# Editing a nanobody against a four helix bundle protein

The starting nanobody covered a patch of a four helix bundle protein where hydrophobic helical side chains lay among acidic residues, with adjoining loops at the edge. Every structure and binding outcome described here was predicted by computation, and none was measured in an assay.

Target sequence: MYNKNNNFTALIVWQKAHNFVLGVYKITSKFPKEEIYILTSQFRKAAISIPANIAEGYKKSGKKDKIQFYDIAQGSLEECRYYIILSNDLEYGKFEELYQKLEEVSKLLSKYSSTIKNSEF

Starting nanobody (VHH) sequence: QVQLQESGGGLEQAGDSLRLSCAASGLTSSISVTGWFRQAPGKEREFVAYISSNSGNTYYTNSVKGRFTISRDNAKNTVYLQMNSLKPEDTAVYYCARWEVTKTSSGKKAYYYWGQGTQVTVSS

This is the structural model for those sequences.
């Protein structure tokens, strides 16, 4: 699926975020139809934003510009955490596996962003 | 048809407390989440807090965590928002909202209900 081209697809944090997005699409496909333009749409939008902003930050040349996009990705990750909690309280499915994927992305993104913030380059 | 009636809004000074109520009638489901949203002038409506009918789980947005408490009285079909340590930034119209989910033969069906809103104003 991913090529070995030297781009954002080589980043482990991006690969895990992409896989999380696929999980969100799978579980939200089972949500009530009334959610299509509400919770389903908002959850998918927040999920896509995570790897999209990681990819954008990867292409920026400056540390400050990179961190700006990674901060946006972190905010979208927090949005997804809320949507998982809400979806679970509405009994829309079993979210344990999806939650674990989110937490892995959260740890990887925090570490990656911190490394860049503290680096000379 | 579910109807939601907010009450308890008013004018307060910073540091004071206020309690909002959301009374529900016409309930049709055992699975529901009831929550509060607010909208300040010129801003988008934002989530504040919710409580789940089944689990009693609560969730709060970060800006109100530790200051606001959501609770319920099932006998009165009423959800409360206790707002302590009020700040001018809490000034907004507060809307009660309720998500009801029912099981059907083909899955689950969701229904959304909103109240009319109640004004909360916090002066510095």
């Amino acid at each position: 699926m991913y090529n070995k081209n030297n781009n954002f697809t080589a980043l482990i944090v991006w690969q895990k975020a992409h896989n999380f997005v696929l999980g969100v699409y799978k579980i939200t496909s089972k949500f009530p139809k009334e959610e299509i333009y509400i919770l389903t749409s908002q959850f998918r939008k927040a999920a896509i934003s995570i790897p999209a902003n990681i990819a954008e930050g990867y292409k920026k040349s400056g540390k400050k510009d990179k961190i700006q996009f990674y901060d946006i990705a972190q905010g979208s990750l927090e949005e997804c955490r809320y949507y998982i909690i809400l979806s679970n309280d509405l009994e829309y499915g079993k979210f344990e596996e999806l939650y674990q994927k989110l937490e892995e992305v959260s740890k990887l993104l925090s570490k990656y962003s911190s490394t860049i913030k503290n680096s000379e380059f | 048809q579910v109807q939601l009636q907010e009450s308890g809004g008013g004018l307060e000074q910073a540091g004071d407390s206020l309690r909002l109520s959301c009374a529900a009638s016409g309930l049709t489901s055992s699975i529901s989440v009831t929550g509060w949203f607010r909208q300040a002038p010129g801003k988008e409506r934002e989530f504040v807090a919710y409580i789940s009918s089944n689990s009693g789980n609560t969730y709060y947005t970060n800006s109100v965590k530790g200051r606001f408490t959501i609770s319920r009285d099932n006998a009165k079909n009423t959800v409360y928002l206790q707002m302590n340590s009020l700040k001018p930034e809490d000034t907004a119209v507060y809307y009660c909202a309720r998500w009801e989910v029912t099981k059907t033969s083909s899955g689950k069906k969701a229904y959304y209900y909103w109240g009319q809103g109640t004004q909360v104003t916090v002066s510095s």

Residues are numbered sequentially along each chain, without an antibody numbering scheme. The binder's CDR2 and framework residue F47 covered the target helix bearing Y82, I85, L86 and D89. CDR1 lay over that helix's end, reaching the target's L90 and E91, while CDR3 stretched from the target's L90 and Y92 to its E34, E35 and I38.

Each candidate was made from, and compared with, the best design so far, called the template.

## Candidate 1: S52G and Y112S

The binder's S52, in CDR2, rested against the target's D89, while Y112, in CDR3, hydrogen-bonded to the target's E35 and packed against E35 and I38. With both shortened, predicted binding was weaker, and the template stayed. No reliable pose emerged. Losing the ring at 112 may have uncovered the target's I38, although glycine could also have loosened CDR2.

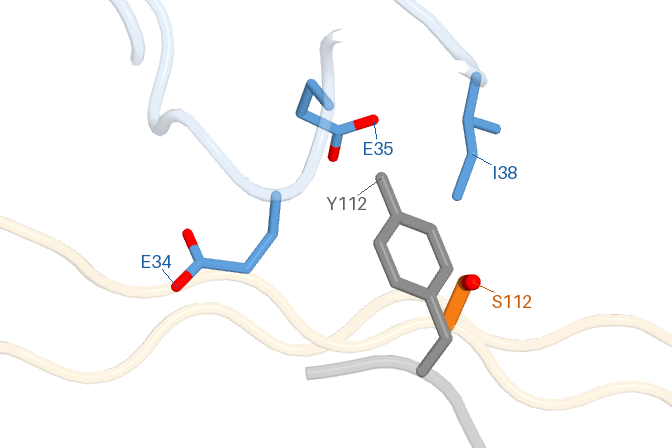
Y112S beside the target's E34, E35 and I38, with the old side chain gray, the new one orange and target residues blue. The close-ups each come from a single predicted structure, whose polar contacts are dashed; the discussion ignores those that don't recur across predictions.

## Candidate 2: K108T and Y112H

In CDR3, K108 donated a hydrogen bond to the backbone of the target's E91, and Y112 lay against the target's E35 and I38. This pair was predicted to strengthen binding and became the template.

T108 settled against the target's P32 and Y92. H112 kept the hydrogen bond to E35 and packed against E34 and I38. Elsewhere, the binder's K103 took over the E91 backbone bond, and its W99 reached the target's E35 and L90. Histidine, unlike serine, preserves a ring with a polar group, which may suit this mixed surface, but neither edit was tested alone.

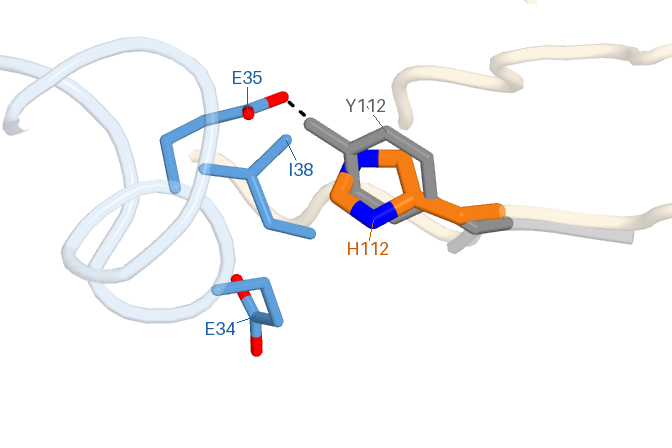
Y112H with the target's E34, E35 and I38.

## Candidate 3: W99I and K109R

The CDR3 residue W99 hydrogen-bonded to the target's E35 and leaned on L90, whereas K109 only grazed the target's P32 and E34. Computed binding went up, and both edits were carried forward.

I99 kept the L90 contact without the hydrogen bond. R109 packed against the target's E34 and formed a salt bridge with it, despite the like charge of the target's K33 nearby. The binder's Y50 gained a bond to the L86 backbone, while H112 stopped packing on E34. The salt bridge was a plausible source of the gain, though isoleucine may have contributed.

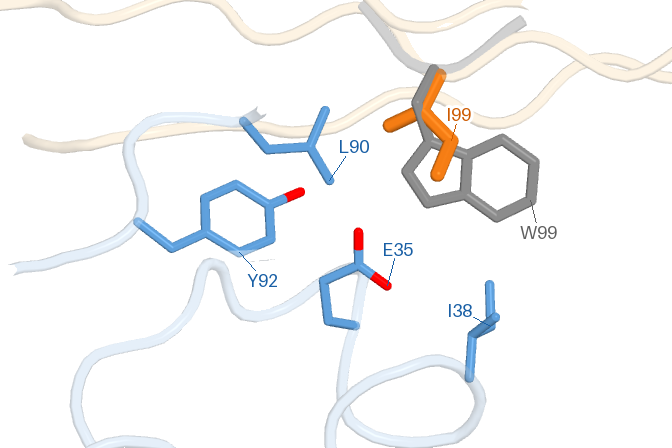
W99I among the target's E35, I38, L90 and Y92.

## Candidate 4: T34D and T108K

The binder's T34, in CDR1, had no lasting target contact, and its T108 sat against the target's P32. The edits were predicted to be harmless but brought no gain, so the template stayed. D34 made no steady contact either. K108 regained the target's E91 backbone, while the binder's K103 lost its hydrogen bond and salt bridge to E91. The lysines appeared to trade places on one partner.

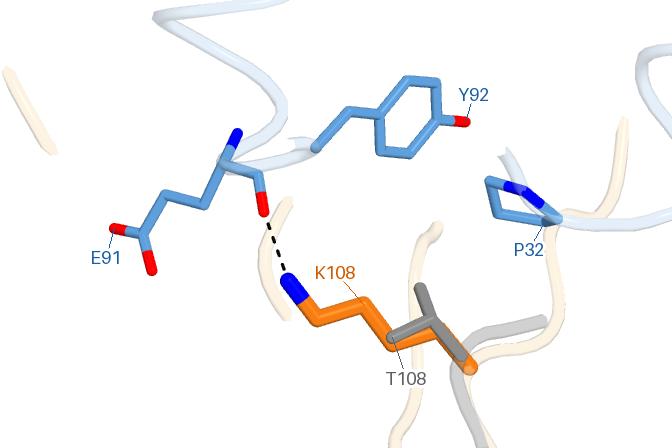
T108K near the target's P32, E91 and Y92.

## Candidate 5: V33I

V33, in CDR1, packed against the target's L86 and L90. Predicted binding was essentially unchanged, and valine was retained. Isoleucine touched the same leucines, suggesting that this hydrophobic spot had room for an extra carbon but did not reward it.

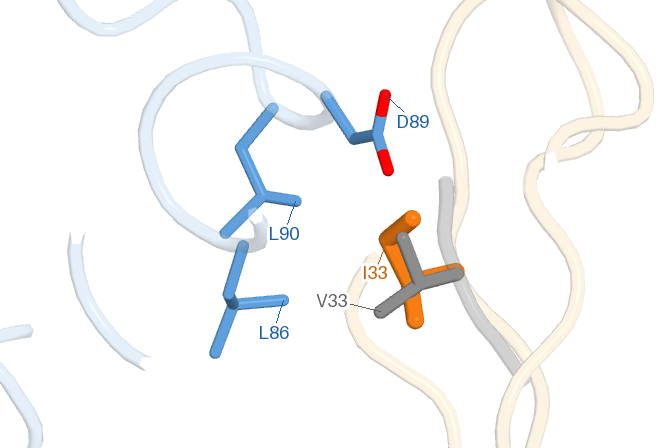
V33I beside the target's L86, D89 and L90.

## Candidate 6: S55N and N57D

In CDR2, S55 brushed the target's D89 and N57 hydrogen-bonded to it. Computed binding held level, and the template remained. N55 was just as peripheral, while D57 gave up the hydrogen bond and put a negative charge near D89. The contacts did not explain why this was tolerated.

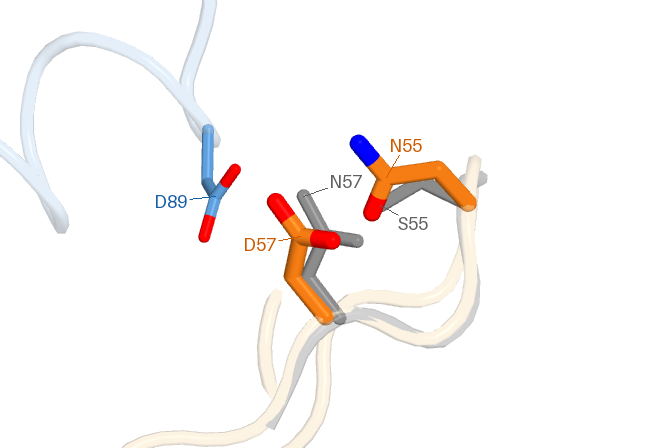
N57D and S55N near the target's D89.

## Candidate 7: Y59L and R109Y

The binder's Y59, in CDR2, packed against the target's Y82 and I85, and R109 formed the salt bridge to the target's E34. The candidate was expected to be a much weaker binder and was dropped. It had no dependable pose. An aromatic contact and a charge pair had been removed from opposite sides of the interface, and either loss could have been responsible.

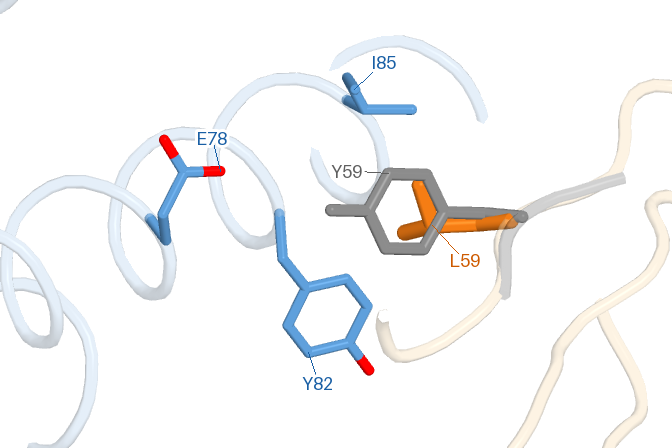
Y59L overlaid on the template's pose, with the target's E78, Y82 and I85.

## Candidate 8: Y50T and N57Y

Y50, in CDR2, lay across the target's Y82, L86 and D89, hydrogen-bonding to D89 and to the backbone of I85 and L86. The binder's N57 also bonded to D89. Predicted binding fell sharply, and neither edit was kept.

T50 scarcely reached the target's Y82, and Y57 packed against I85 instead of bonding to D89. Threonine was probably too short to replace a tyrosine that supplied both packing and polar contacts.

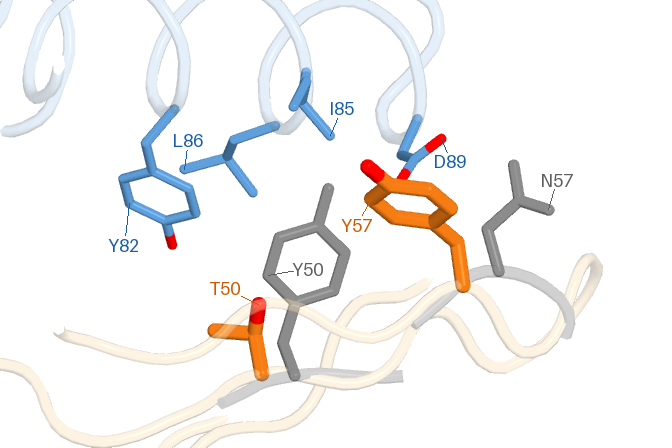
Y50T and N57Y against the target's Y82, I85, L86 and D89.

## Candidate 9: I31Y and R109S

I31, in CDR1, rested on the target's L90 and E91, while R109 paired with the target's E34. Together the edits were predicted to be harmful, leaving the template in place.

Y31 kept that packing and added hydrogen bonds to the target's backbone at D89 and L90. However, S109 hardly touched P32 or E34, the binder's V33 lost the target's L86, and its V101 lost L90. The new bonds apparently did not make up for the missing salt bridge and hydrophobic contacts.

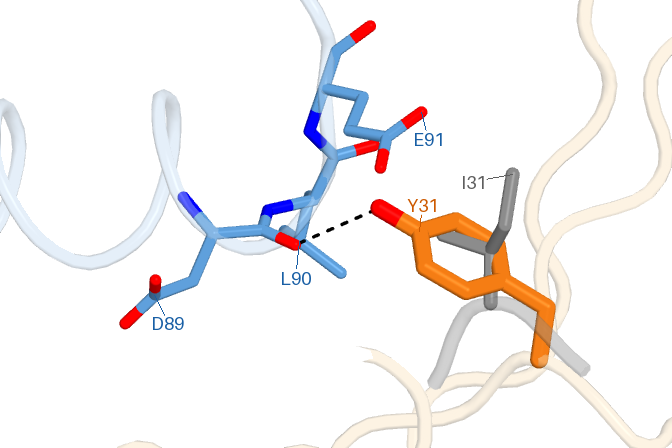
I31Y with the target's D89, L90 and E91.

## Candidate 10: S52H

The binder's S52 touched the target's D89 without hydrogen-bonding to it. This single edit was predicted to be helpful and entered the template.

H52 still packed against D89 and now hydrogen-bonded to its backbone, although the binder's Y50 lost its bond to the L86 backbone. Near a helix end, backbone carbonyls often lack partners, and histidine probably had the reach to satisfy one that serine missed.

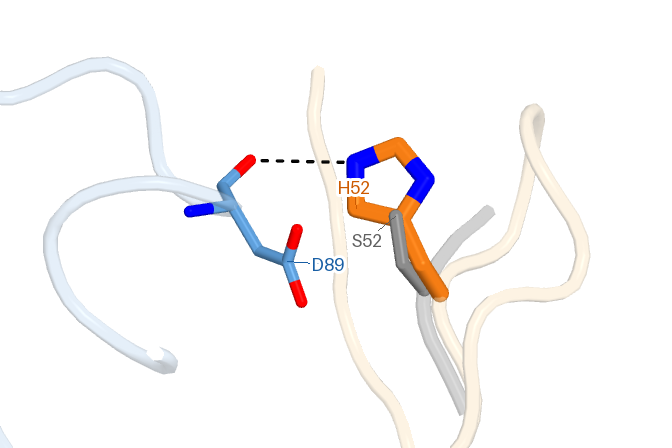
S52H beside the target's D89.

## Candidate 11: Y59M and R109Q

Y59 covered the target's Y82 and I85, and R109 held the target's E34. Computed binding went down steeply, so the template stood. M59 still packed against both residues, but Q109 made only glancing contact with E34. Loss of the charge pair was the visible change, though flexible methionine may also have been a poor substitute for a flat ring.

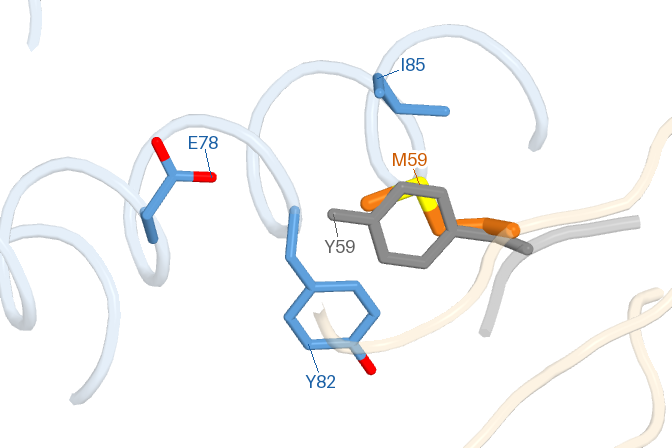
Y59M near the target's E78, Y82 and I85.

## Candidate 12: Y50E

The binder's Y50 packed against the target's Y82, L86 and D89 and hydrogen-bonded to D89. Glutamate was predicted to weaken binding greatly and was discarded. No convincing pose was found. The edit removed the ring and would have placed a carboxylate near the target's L86 and D89, probably adding repulsion to the loss of packing.

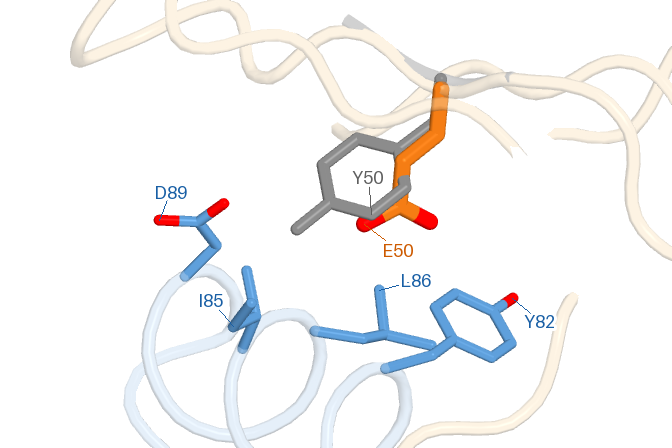
Y50E overlaid on the template's pose, with the target's Y82, I85, L86 and D89.

## Candidate 13: I31Y and R109N

I31 lay against the target's L90 and E91, and R109 bridged to the target's E34. Predicted binding was far weaker, and the template was unchanged. The pose was too uncertain to assign contacts. Asparagine could not have sustained the salt bridge, but the bulkier Y31, shared with candidate 9, may also have been costly.

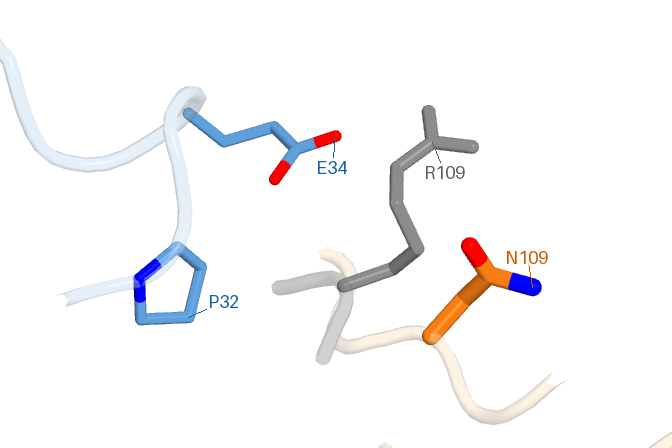
R109N overlaid on the template's pose, with the target's P32 and E34.

## Candidate 14: I31L and Y59I

The binder's I31 contacted the target's L90 and E91, and its Y59 contacted Y82 and I85. This combination was expected to bind far more weakly and was set aside. It yielded no trustworthy pose. Losing the aromatic ring seemed more disruptive than exchanging isoleucine for its isomer, although this pair could not separate the effects.

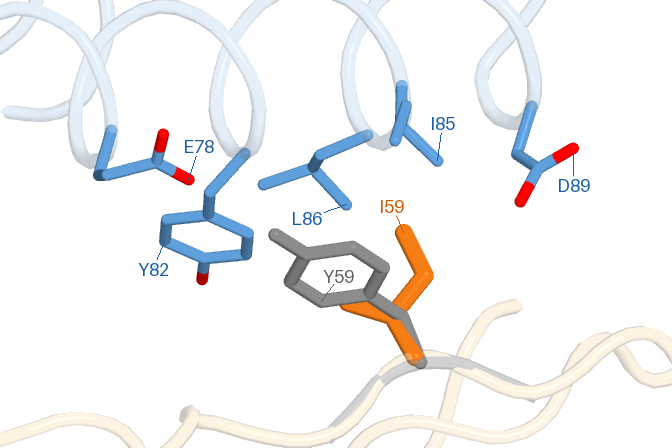
Y59I overlaid on the template's pose, with the target's E78, Y82, I85, L86 and D89.

## Candidate 15: N57P and A110S

N57 hydrogen-bonded to the target's D89. A110, in CDR3, nestled against the target's P32 and E35 and bonded to E34 through its own backbone. Computed binding went down, and the edits were not adopted.

P57 all but lost D89. S110 kept the P32 contact and backbone bond, trading packing on E35 for hydrogen bonds to the target's E35 and Y92. Since D57 had given up the D89 bond without apparent cost, proline's backbone constraint or the burial of serine's hydroxyl seemed likelier explanations.

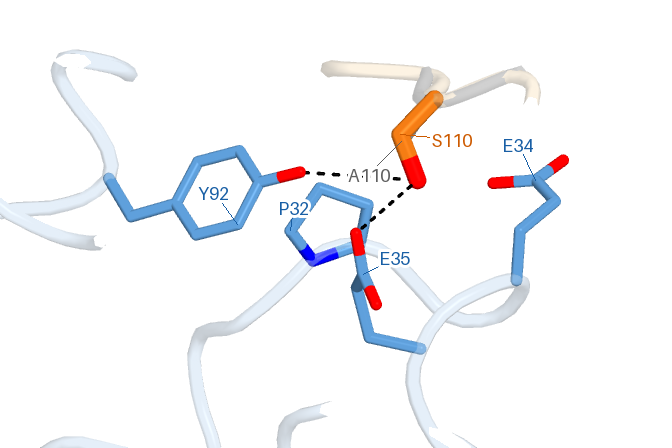
A110S among the target's P32, E34, E35 and Y92.

## Candidate 16: Y59I

Here the binder's Y59, which packed against the target's Y82 and I85, was changed alone. The edit was predicted to be very harmful, and tyrosine stayed. No reliable pose remained, so Y59I was sufficient for a loss like that of candidate 14. Hydrophobicity alone apparently could not replace tyrosine's shape and reach.

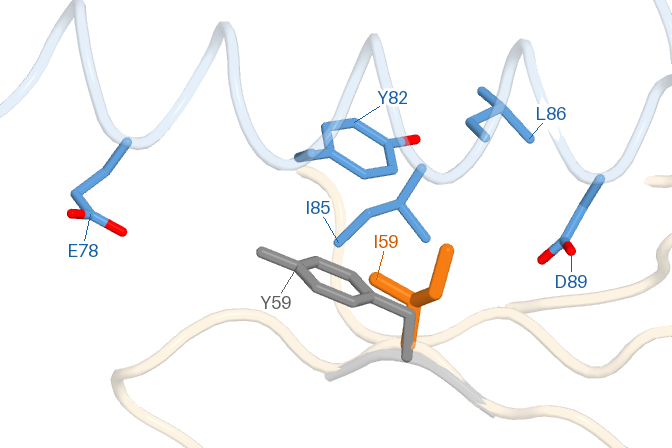
Y59I laid onto the template's pose beside the target's E78, Y82, I85, L86 and D89.

## Candidate 17: Y59F and A110P

Y59 sat on the target's Y82 and I85, while A110 touched the target's P32 and E35 and made a backbone hydrogen bond to E34. Predicted binding was much weaker, and the template was kept. The pose could not be established. Phenylalanine preserved the ring, whereas proline lacks the backbone NH that probably bonded to E34. That made A110P the likelier cause, without excluding a role for the tyrosine hydroxyl.

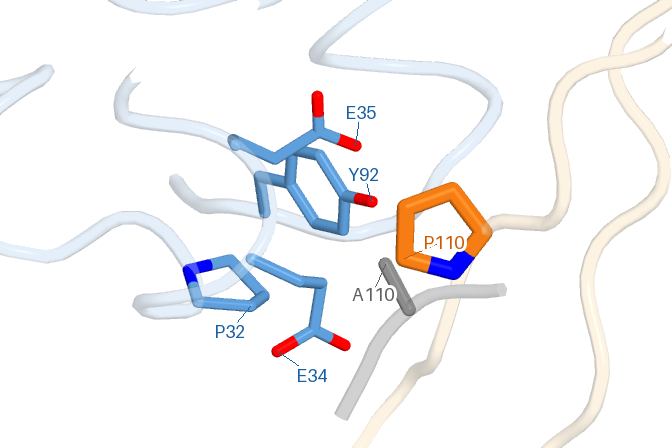
A110P with the target's P32, E34, E35 and Y92.

## Candidate 18: V33P and N57L

The binder's V33 packed against the target's L86 and L90, and its N57 bonded to D89. Computed binding dropped heavily, and the candidate was not carried forward. No credible pose resulted. Proline may have distorted CDR1, and leucine would have set a nonpolar group beside the target's aspartate.

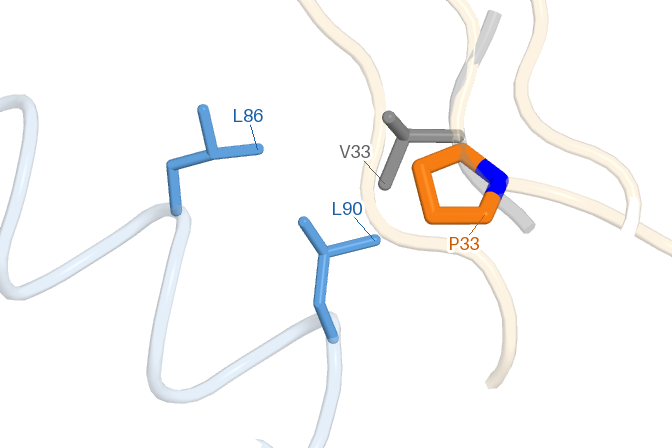
V33P overlaid on the template's pose, with the target's L86 and L90.

## The resulting design

Candidate 10 was the best overall, carrying S52H, W99I, K108T, K109R and Y112H. Its modelled interface was confident, and it was expected to be a far stronger binder than the starting nanobody.

Final sequence: QVQLQESGGGLEQAGDSLRLSCAASGLTSSISVTGWFRQAPGKEREFVAYIHSNSGNTYYTNSVKGRFTISRDNAKNTVYLQMNSLKPEDTAVYYCARIEVTKTSSGTRAYHYWGQGTQVTVSS

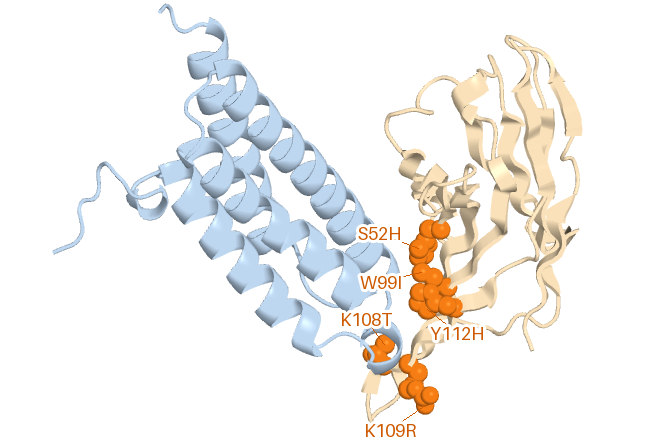
The whole final complex, with the target pale blue, the binder pale orange and side chains that differ from the start as orange spheres.

## What the target wants from a binder

The predictions favored aromatic cover over the target's Y82, I85 and L86, supplied by the binder's F47, Y50 and Y59. Every candidate that replaced either tyrosine had much weaker predicted binding, although only Y50E and Y59I were tested alone. Around the target's L90, aliphatic residues at binder positions 31, 33, 99 and 101 provided the packing, with valine and isoleucine equivalent at 33.

The target's acidic residues suited hydrogen-bond donors and positive charge. The binder's Y50, H52 and N57 surrounded D89, with H52 the only gain traced to a single edit. K103 paired with the target's E91, R109 with E34, and the H112 ring bonded to E35 while covering I38. Every replacement of R109 accompanied weaker predicted binding, always alongside another edit. Near the target's P32, the predictions favored alanine at 110, with its backbone free to bond to E34, and accepted threonine at 108.

The predictions argued most clearly against an acid at binder position 50 and isoleucine at 59. On evidence from paired edits, they also disfavored a neutral residue at 109, serine at 112, and prolines at 33, 57 or 110. Extra hydrogen bonds were no guarantee of a predicted gain when existing packing or charge pairs were lost.